The target is a tetracycline repressor-like C-terminal domain-containing protein from bacteria.

Target sequence: MAQGDPSQDAYAFLVQTCEQAIASGRFRPELQDPHEVAQILWSSRHGLVSLRIAKEHDDWVQWRDVQATATRLQDVMFTGLLRRGRASLGLT

Starting antibody Fv, numbered sequentially along each chain: VH: DVQLVESGGGLVQPGGSRKLSCAASGFTFSKFDMHWVRQAPEMGLEWVAYIDSKGNNKYYGDTVKGRFTISRDNPKNTLFLQMTSLRSEDTAMYYCARFVPFPGGDDDDDYYWGQGTSVTVSS VL: NIMLTQSPSSLAVSAGERVTMSCKSTQSLMELLFGFVFYAWYQQKPGQSPKLLIYWTSKRHSGVPDRFTGSGSGTDFTLTINSVQPEDLAVYYCHQIGYISTFGGGTKLEIK

Co-folded model of the target and the binder:
Amino acid sequence: MAQGDPSQDAYAFLVQTCEQAIASGRFRPELQDPHEVAQILWSSRHGLVSLRIAKEHDDWVQWRDVQATATRLQDVMFTGLLRRGRASLGLT
Amino acid sequence: DVQLVESGGGLVQPGGSRKLSCAASGFTFSKFDMHWVRQAPEMGLEWVAYIDSKGNNKYYGDTVKGRFTISRDNPKNTLFLQMTSLRSEDTAMYYCARFVPFPGGDDDDDYYWGQGTSVTVSS
Amino acid sequence: NIMLTQSPSSLAVSAGERVTMSCKSTQSLMELLFGFVFYAWYQQKPGQSPKLLIYWTSKRHSGVPDRFTGSGSGTDFTLTINSVQPEDLAVYYCHQIGYISTFGGGTKLEIK
């Protein structure tokens, strides 16, 4: 693994984070491959950023703030990946 | 009953070395990534180092990179911080910590801090 | 590099008042590409280790009074104390946990 390459380090960290979540029973039981989950998450973020870069000047799109959209995307994706529990969803 | 107990601090001369330990209990230590965080007197928190659950990936804050080494012994439920080339600015309370990116599972999945161990670098 | 800027650096209020403190992240589009990150708030009383208040932006840790509320979106996050109590005298830190972990500089809360 190439230490100091930001994209490789970030992917490795994401995979290891997913491994921890699977091992601790956090994810839905059908999600047992940390690389699959990491690539799902990575693809969603890449699509958000890439689409914004490629299409930012297209005035037919009413673009919302990219940072706020990324936060919402994370919430939606994690809700779909995580095993349900009142605490994990930000509810009392 | 998660507990993180740091030890190994004390007084050390500039340029010296010190190895800190953190004894973990109450959870399956080998499943979790671990961190060291420090706080100089009257100062804010500073992240020091990270190690993944298997010990394969390690990351360091810029102020300690090249001088400090994080490691773990999973069979003994112990986290380490080897400090070398110590400077006066390394004087701090050192905490080991477990930060959990995906909370809310069935296991004990909260964030935890130890009580800290004090390192003083002084001539 | 991702930085967390907390504001204000200190504030003083009377007991019973509502306070809001903020934490702002610097994050480039490249960092956003890989930045699945988690936000937490800690309380540190004099002479004590930090204690978790809020994790995952808005989730209260077990035992944290309802007067503590976390919120935020994008790069802007807030901690609100709806009715400050004398025991809330502390420094409060925000924390961004991602591929690199970062703390804010802290907000010192004093009771007049």

All structures and binding effects described here come from computation rather than measurement.

The first design combines H:K54Y and L:L32S (H: and L: mark the heavy and light chains; target residues have no prefix). In the starting baseline, H:Lys54 forms a salt bridge with Glu19, while L:Leu32 hydrogen-bonds to Arg45 through its backbone and lies against Arg45, Val49, Val66, Gln67 and Ala70. In the prediction, the pair appears to compromise binding severely. No reliable pose emerges, so the cause could be the lost charge pair, the lost hydrophobic bulk or both.

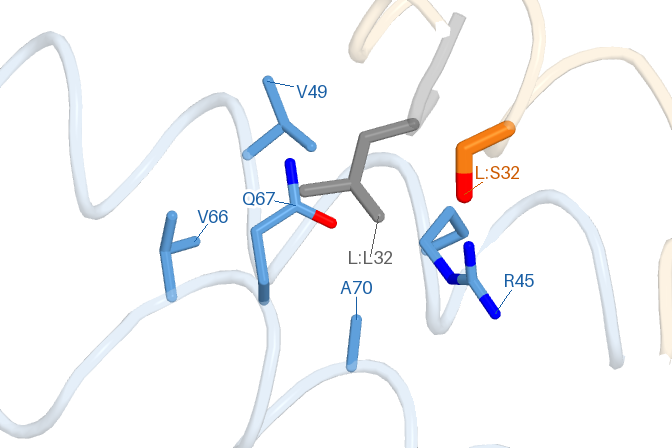
L:L32S overlaid on the earlier pose near Arg45, Val49 and Val66, with the old side chain gray, the new one orange and target residues blue. Here and below, any dashes link polar atoms that lie close in one sampled model; the description keeps to bonds found in a majority of the models.

The next replacement, H:D108Y, alters a CDR-H3 aspartate that only grazes Arg26. The predicted outcome against the baseline is a large loss. The complex cannot be placed with confidence, and so faint an original contact does little to explain why.

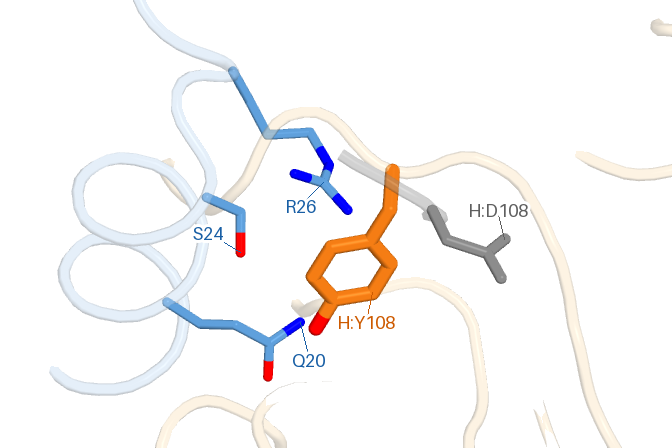
H:D108Y overlaid on the earlier pose, with Gln20, Ser24 and Arg26.

L:L33E and L:G98S change a leucine resting on His46 and Val49 and a glycine at the edge of Phe13. Relative to the baseline, they make the modelled interaction neither stronger nor weaker. L:Glu33 keeps both contacts and adds a hydrogen bond to His46, which may offset the cost of shielding a charge from water. L:Ser98 remains marginal, and neither replacement is kept.

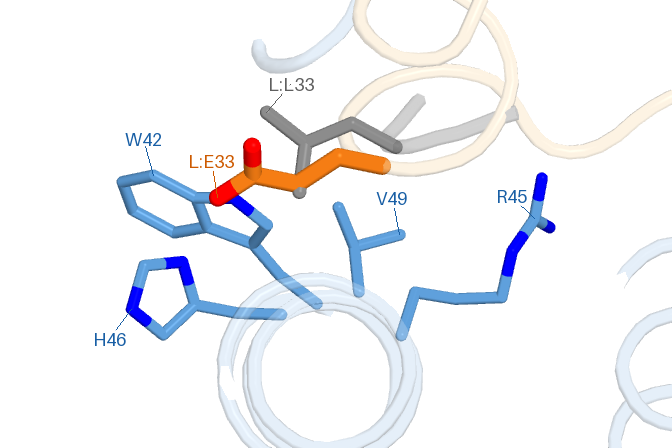
L:L33E with Trp42, Arg45, His46 and Val49.

H:D107Y replaces an aspartate that brushes Ser24, and L:K59Y a lysine that lies against Gly90. Predicted binding after the pair is about unchanged. H:Tyr107 reaches Arg26 and Arg86 while L:Tyr59 loses steady contact, so a gain and a loss may cancel. The baseline stands.

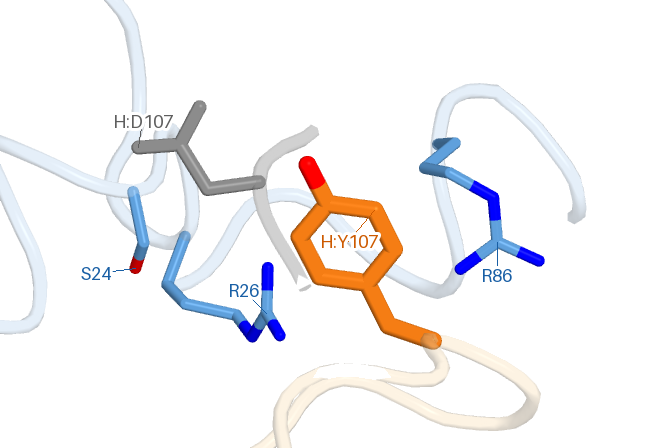
H:D107Y with Ser24, Arg26 and Arg86, the old binder overlaid on the new pose.

L:K59R exchanges the same CDR-L2 lysine, beside Gly90, for arginine. For this replacement, computed binding is higher, and the design becomes the baseline. L:Arg59 lightly touches Asp75 and Thr79. Its long, positive side chain plausibly suits the acidic Asp75, although these contacts are slight.

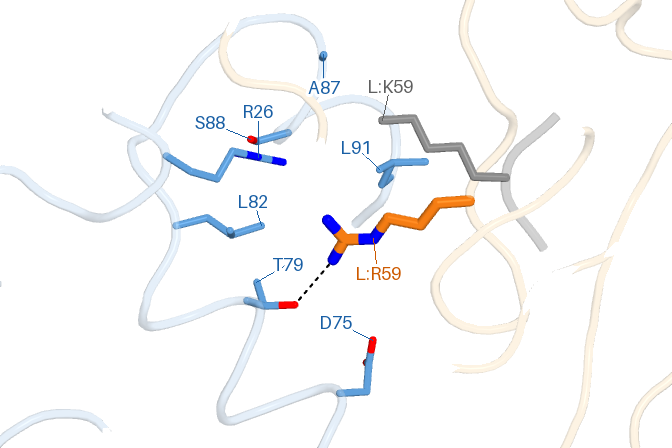
L:K59R with Asp75, Thr79 and Leu82.

H:V100L and L:G35L enlarge a valine with no steady target contact and a glycine whose backbone hydrogen-bonds to Arg45. In terms of predicted binding, the design is neither a gain nor a loss, and it is set aside. H:Leu100 meets Gln20 and Arg26, but L:Leu35 only skims Ala10 and Arg45, perhaps an even trade of a hydrogen bond for packing.

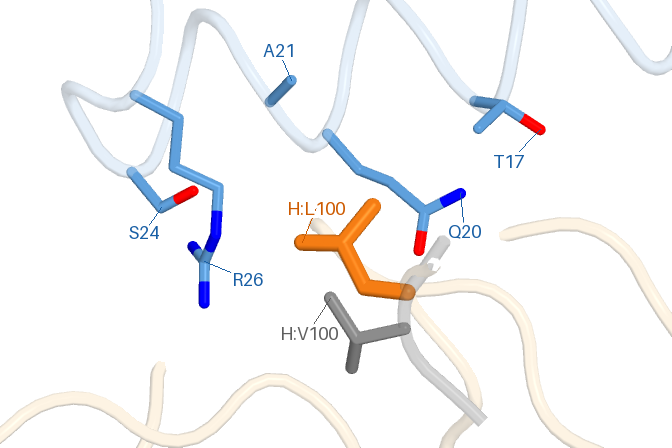
H:V100L with Gln20, Ser24 and Arg26.

H:Y59H changes a tyrosine hydrogen-bonded to Asp9, and H:F102V a phenylalanine seated among Thr17, Ala21, Phe27 and Phe78. As modelled, the two appear to weaken binding greatly. There is no dependable pose to inspect. Valine is probably too small to fill the ring's place, but its effect cannot be separated from that of H:Y59H.

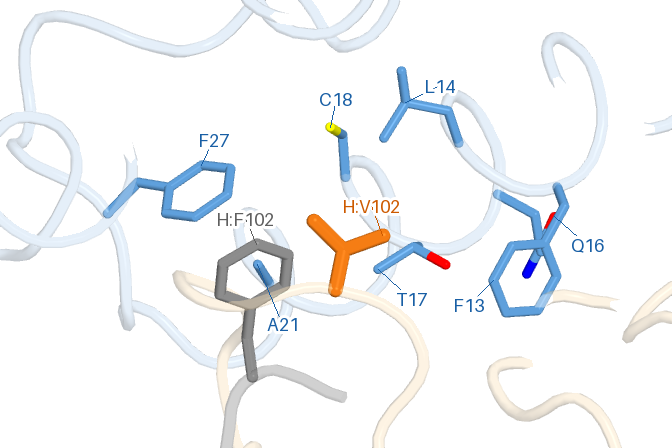
H:F102V overlaid on the earlier pose, with Thr17, Ala21 and Phe27.

The next design pairs H:D33N with L:G35L. H:Asp33 in CDR-H1 scarcely reaches Gln16 and Gln20, and L:Gly35 makes its backbone bond to Arg45. The computed outcome is a large gain, and both replacements join L:K59R in the baseline. H:Asn33 hydrogen-bonds to the backbone of Gln16, rests on Gln20 and bonds to it through its own backbone. H:Tyr50 and H:Asn57 also close onto Gln16, while L:Leu35 preserves the Arg45 bond. Unlike aspartate, asparagine can donate a hydrogen bond to a backbone carbonyl, a likely advantage, though this design alone cannot assign the credit.

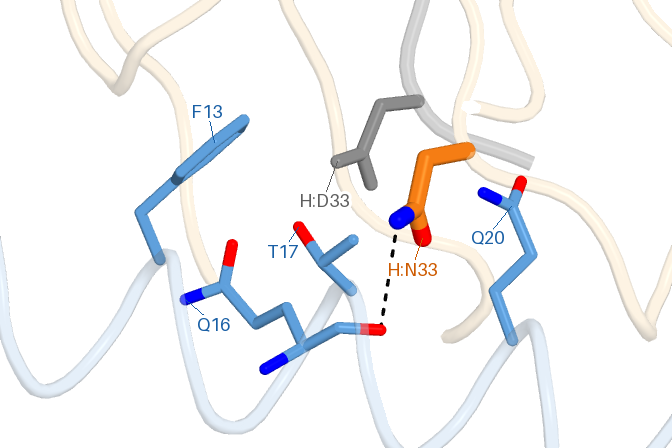
H:D33N with Phe13, Gln16, Thr17 and Gln20.

In CDR-L3, L:G98L and L:Y99F replace the glycine bordering Phe13 and a tyrosine covering Asp9, Ala10 and Phe13. Relative to the baseline, they make the predicted interaction much weaker. L:Leu98 contacts Phe13 and Thr17, but L:Phe99 leaves Asp9, and L:Leu32 no longer packs against Arg45 or Val49. Added bulk may displace the neighbouring loop, or the missing hydroxyl may matter.

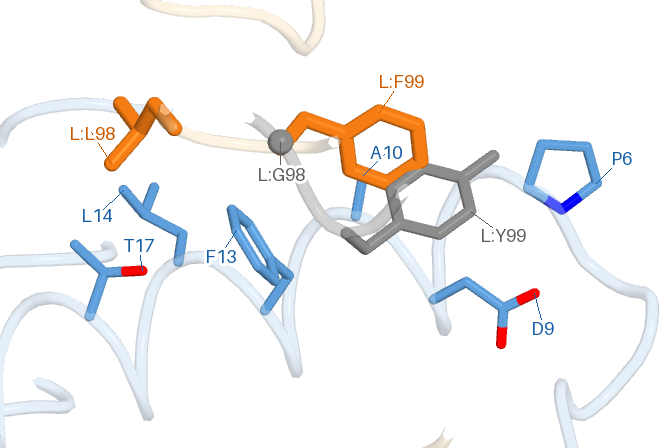
L:G98L and L:Y99F with Asp9, Ala10, Phe13 and Thr17.

H:V100K alters a valine that now lies against Gln20 and Arg26, and L:S58T a serine with no steady target contact. Modelled binding after these replacements is sharply reduced. L:Thr58 makes no steady contact either, whereas H:Lys100 puts a positive charge beside Arg26, so repulsion is a plausible cause.

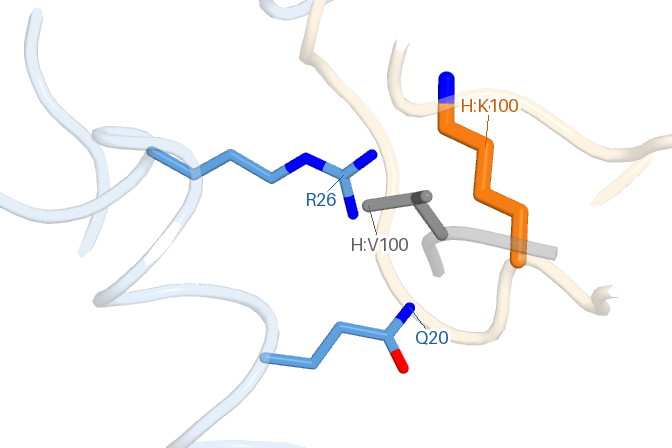
H:V100K with Gln20 and Arg26.

L:I97V shortens a CDR-L3 isoleucine that just reaches Phe13. For this replacement, expected binding is lower. Valine loses that touch, and packing also lapses between L:Leu32 and Arg45 and between L:Phe34 and Pro6. The isoleucine may help support the surrounding loops.

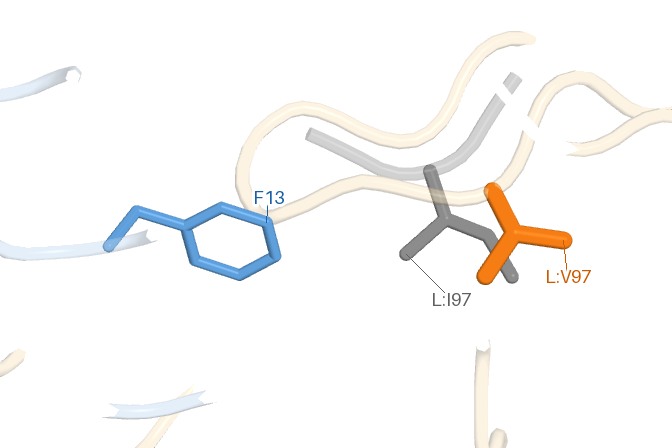
L:I97V with Phe13.

H:N33D restores aspartate in place of the asparagine bonded to Gln16 and Gln20. In terms of predicted binding, it is a large step backward. Both hydrogen bonds disappear, and H:Tyr50 releases Gln16. Because L:Leu35 is still present, this comparison isolates the asparagine as a major contributor.

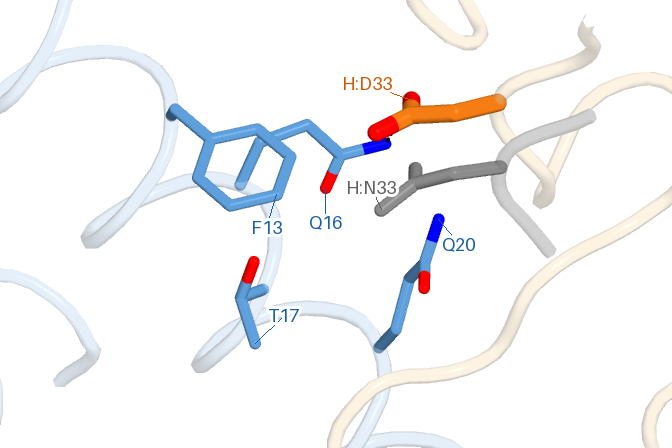
H:N33D with Phe13, Gln16, Thr17 and Gln20.

H:D110E lengthens a CDR-H3 aspartate that forms a salt bridge with Arg26. In the computation, it appears to compromise binding. Glutamate keeps the bridge, but the L:Arg59 bridge to Asp75 and the H:Lys31 hydrogen bond to Ala23 are lost. Accommodating the extra methylene may disturb the fit elsewhere.

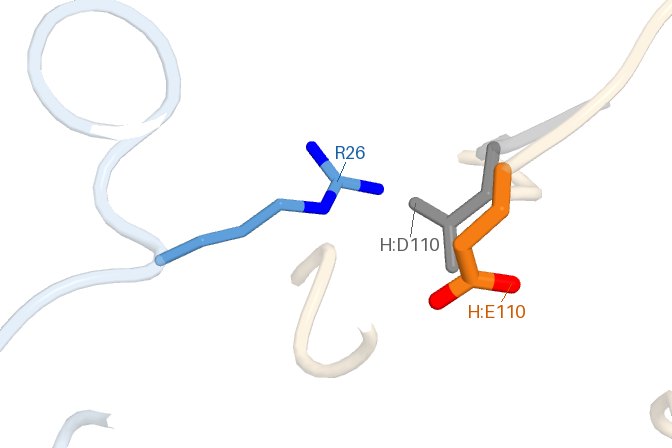
H:D110E with Arg26.

H:D110Q replaces the same partner of Arg26 with a neutral amide. The predicted outcome against the baseline is a loss. Glutamine only brushes Arg26, and L:Arg59 loses its bonds to Asp75 and Thr79. Taken with the glutamate result, this suggests that both charge and length matter.

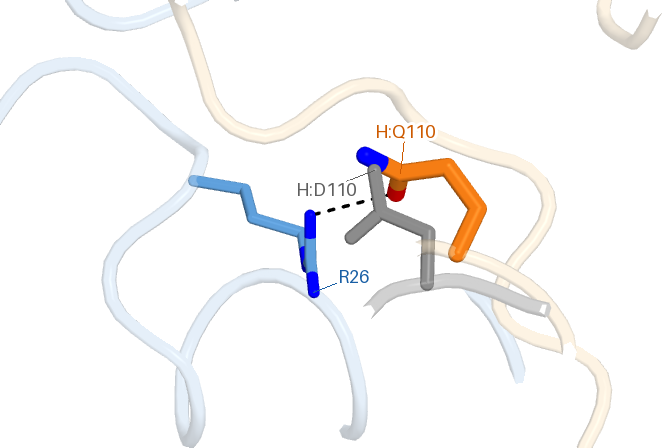
H:D110Q with Arg26.

H:N33D now comes with H:G104P, changing the asparagine bonded to Gln16 and Gln20 and a glycine that grazes Arg26. Relative to the baseline, they make the computed interaction weaker. H:Asp33 bonds to Gln20 but not to the Gln16 backbone. New interactions, including a backbone bond from H:Pro104 to Arg86, may explain why the loss is smaller than with H:N33D alone.

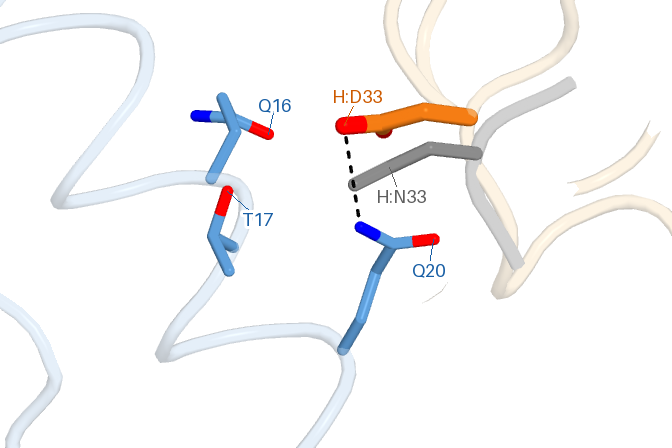
H:N33D with Gln16, Thr17 and Gln20.

H:F102Y and L:F38Y each add a hydroxyl to a ring. Both phenylalanines touch Thr17 and Phe78, and H:Phe102 also contacts Ala21, Phe27, Leu81 and Leu82. Predicted binding after the pair is greatly reduced. The pose shifts, with H:Tyr102 hydrogen-bonding to Arg26 but leaving Phe27, Leu81 and Leu82, and L:Tyr38 retaining only faint contacts. This largely nonpolar patch probably accommodates one or both hydroxyls poorly.

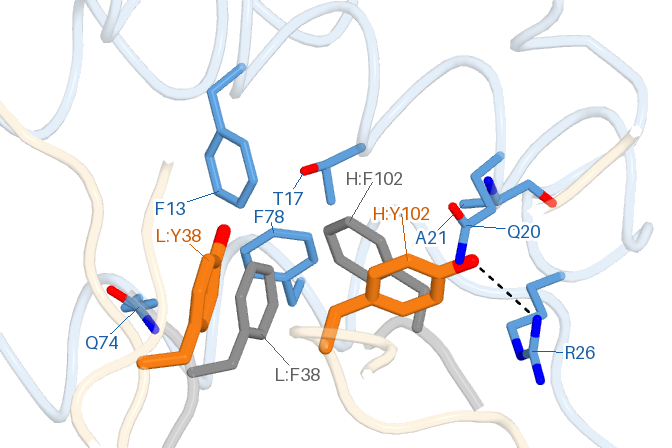
H:F102Y and L:F38Y with Thr17, Ala21, Arg26 and Phe78.

H:N33H substitutes histidine for the asparagine that engages Gln16 and Gln20. For this replacement, modelled binding is lower. Histidine keeps both hydrogen bonds, so the local contacts do not explain the result. Its larger ring may shift the fit, since L:Leu32 loses contact with Val49.

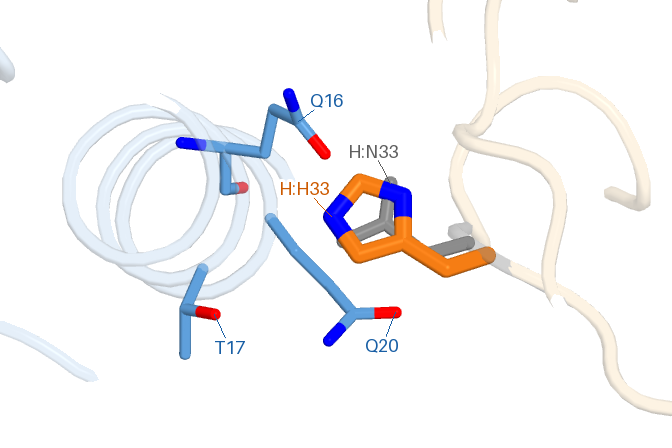
H:N33H with Gln16, Thr17 and Gln20.

The best design overall carries H:D33N, L:G35L and L:K59R, and is predicted to bind far better than the starting antibody.

Final sequence: VH: DVQLVESGGGLVQPGGSRKLSCAASGFTFSKFNMHWVRQAPEMGLEWVAYIDSKGNNKYYGDTVKGRFTISRDNPKNTLFLQMTSLRSEDTAMYYCARFVPFPGGDDDDDYYWGQGTSVTVSS VL: NIMLTQSPSSLAVSAGERVTMSCKSTQSLMELLFLFVFYAWYQQKPGQSPKLLIYWTSRRHSGVPDRFTGSGSGTDFTLTINSVQPEDLAVYYCHQIGYISTFGGGTKLEIK

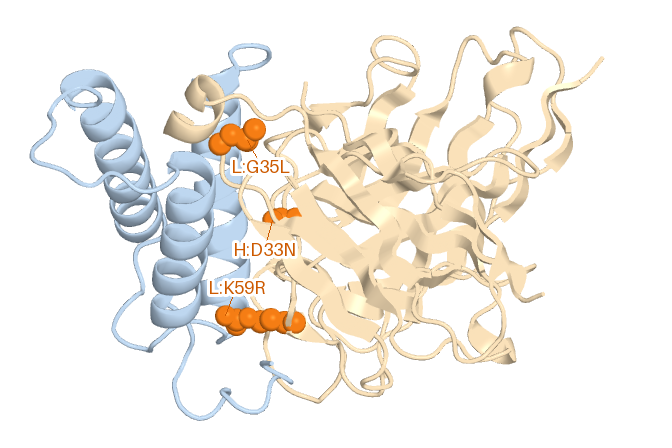
The final complex, with the target pale blue, the binder pale orange and the side chains that differ from the start as orange spheres.

Against this target, the predictions favor a hydrophobic core bordered by closely fitted polar contacts. H:Phe102, L:Phe36, L:Phe38 and L:Trp56 surround Phe78, L:Leu32 covers Arg45 and Val49, and L:Tyr99 spans Asp9 to Phe13. Among the polar positions, they favor a small neutral donor, H:Asn33, facing the Gln16 backbone; a short acid, H:Asp110, facing Arg26; and a long base, L:Arg59, facing Asp75 and Thr79. L:Leu33 appears more tolerant of change, and L:Leu35 has no demonstrated benefit of its own.

The predictions disfavor shortening L:Ile97 or replacing H:Asp108 with tyrosine, although both residues hardly touch the target. With less certainty, because the replacements come in pairs, they also disfavor shrinking H:Phe102 or L:Leu32, adding hydroxyls to the core rings, crowding the site of L:Gly98 and placing more positive charge beside Arg26.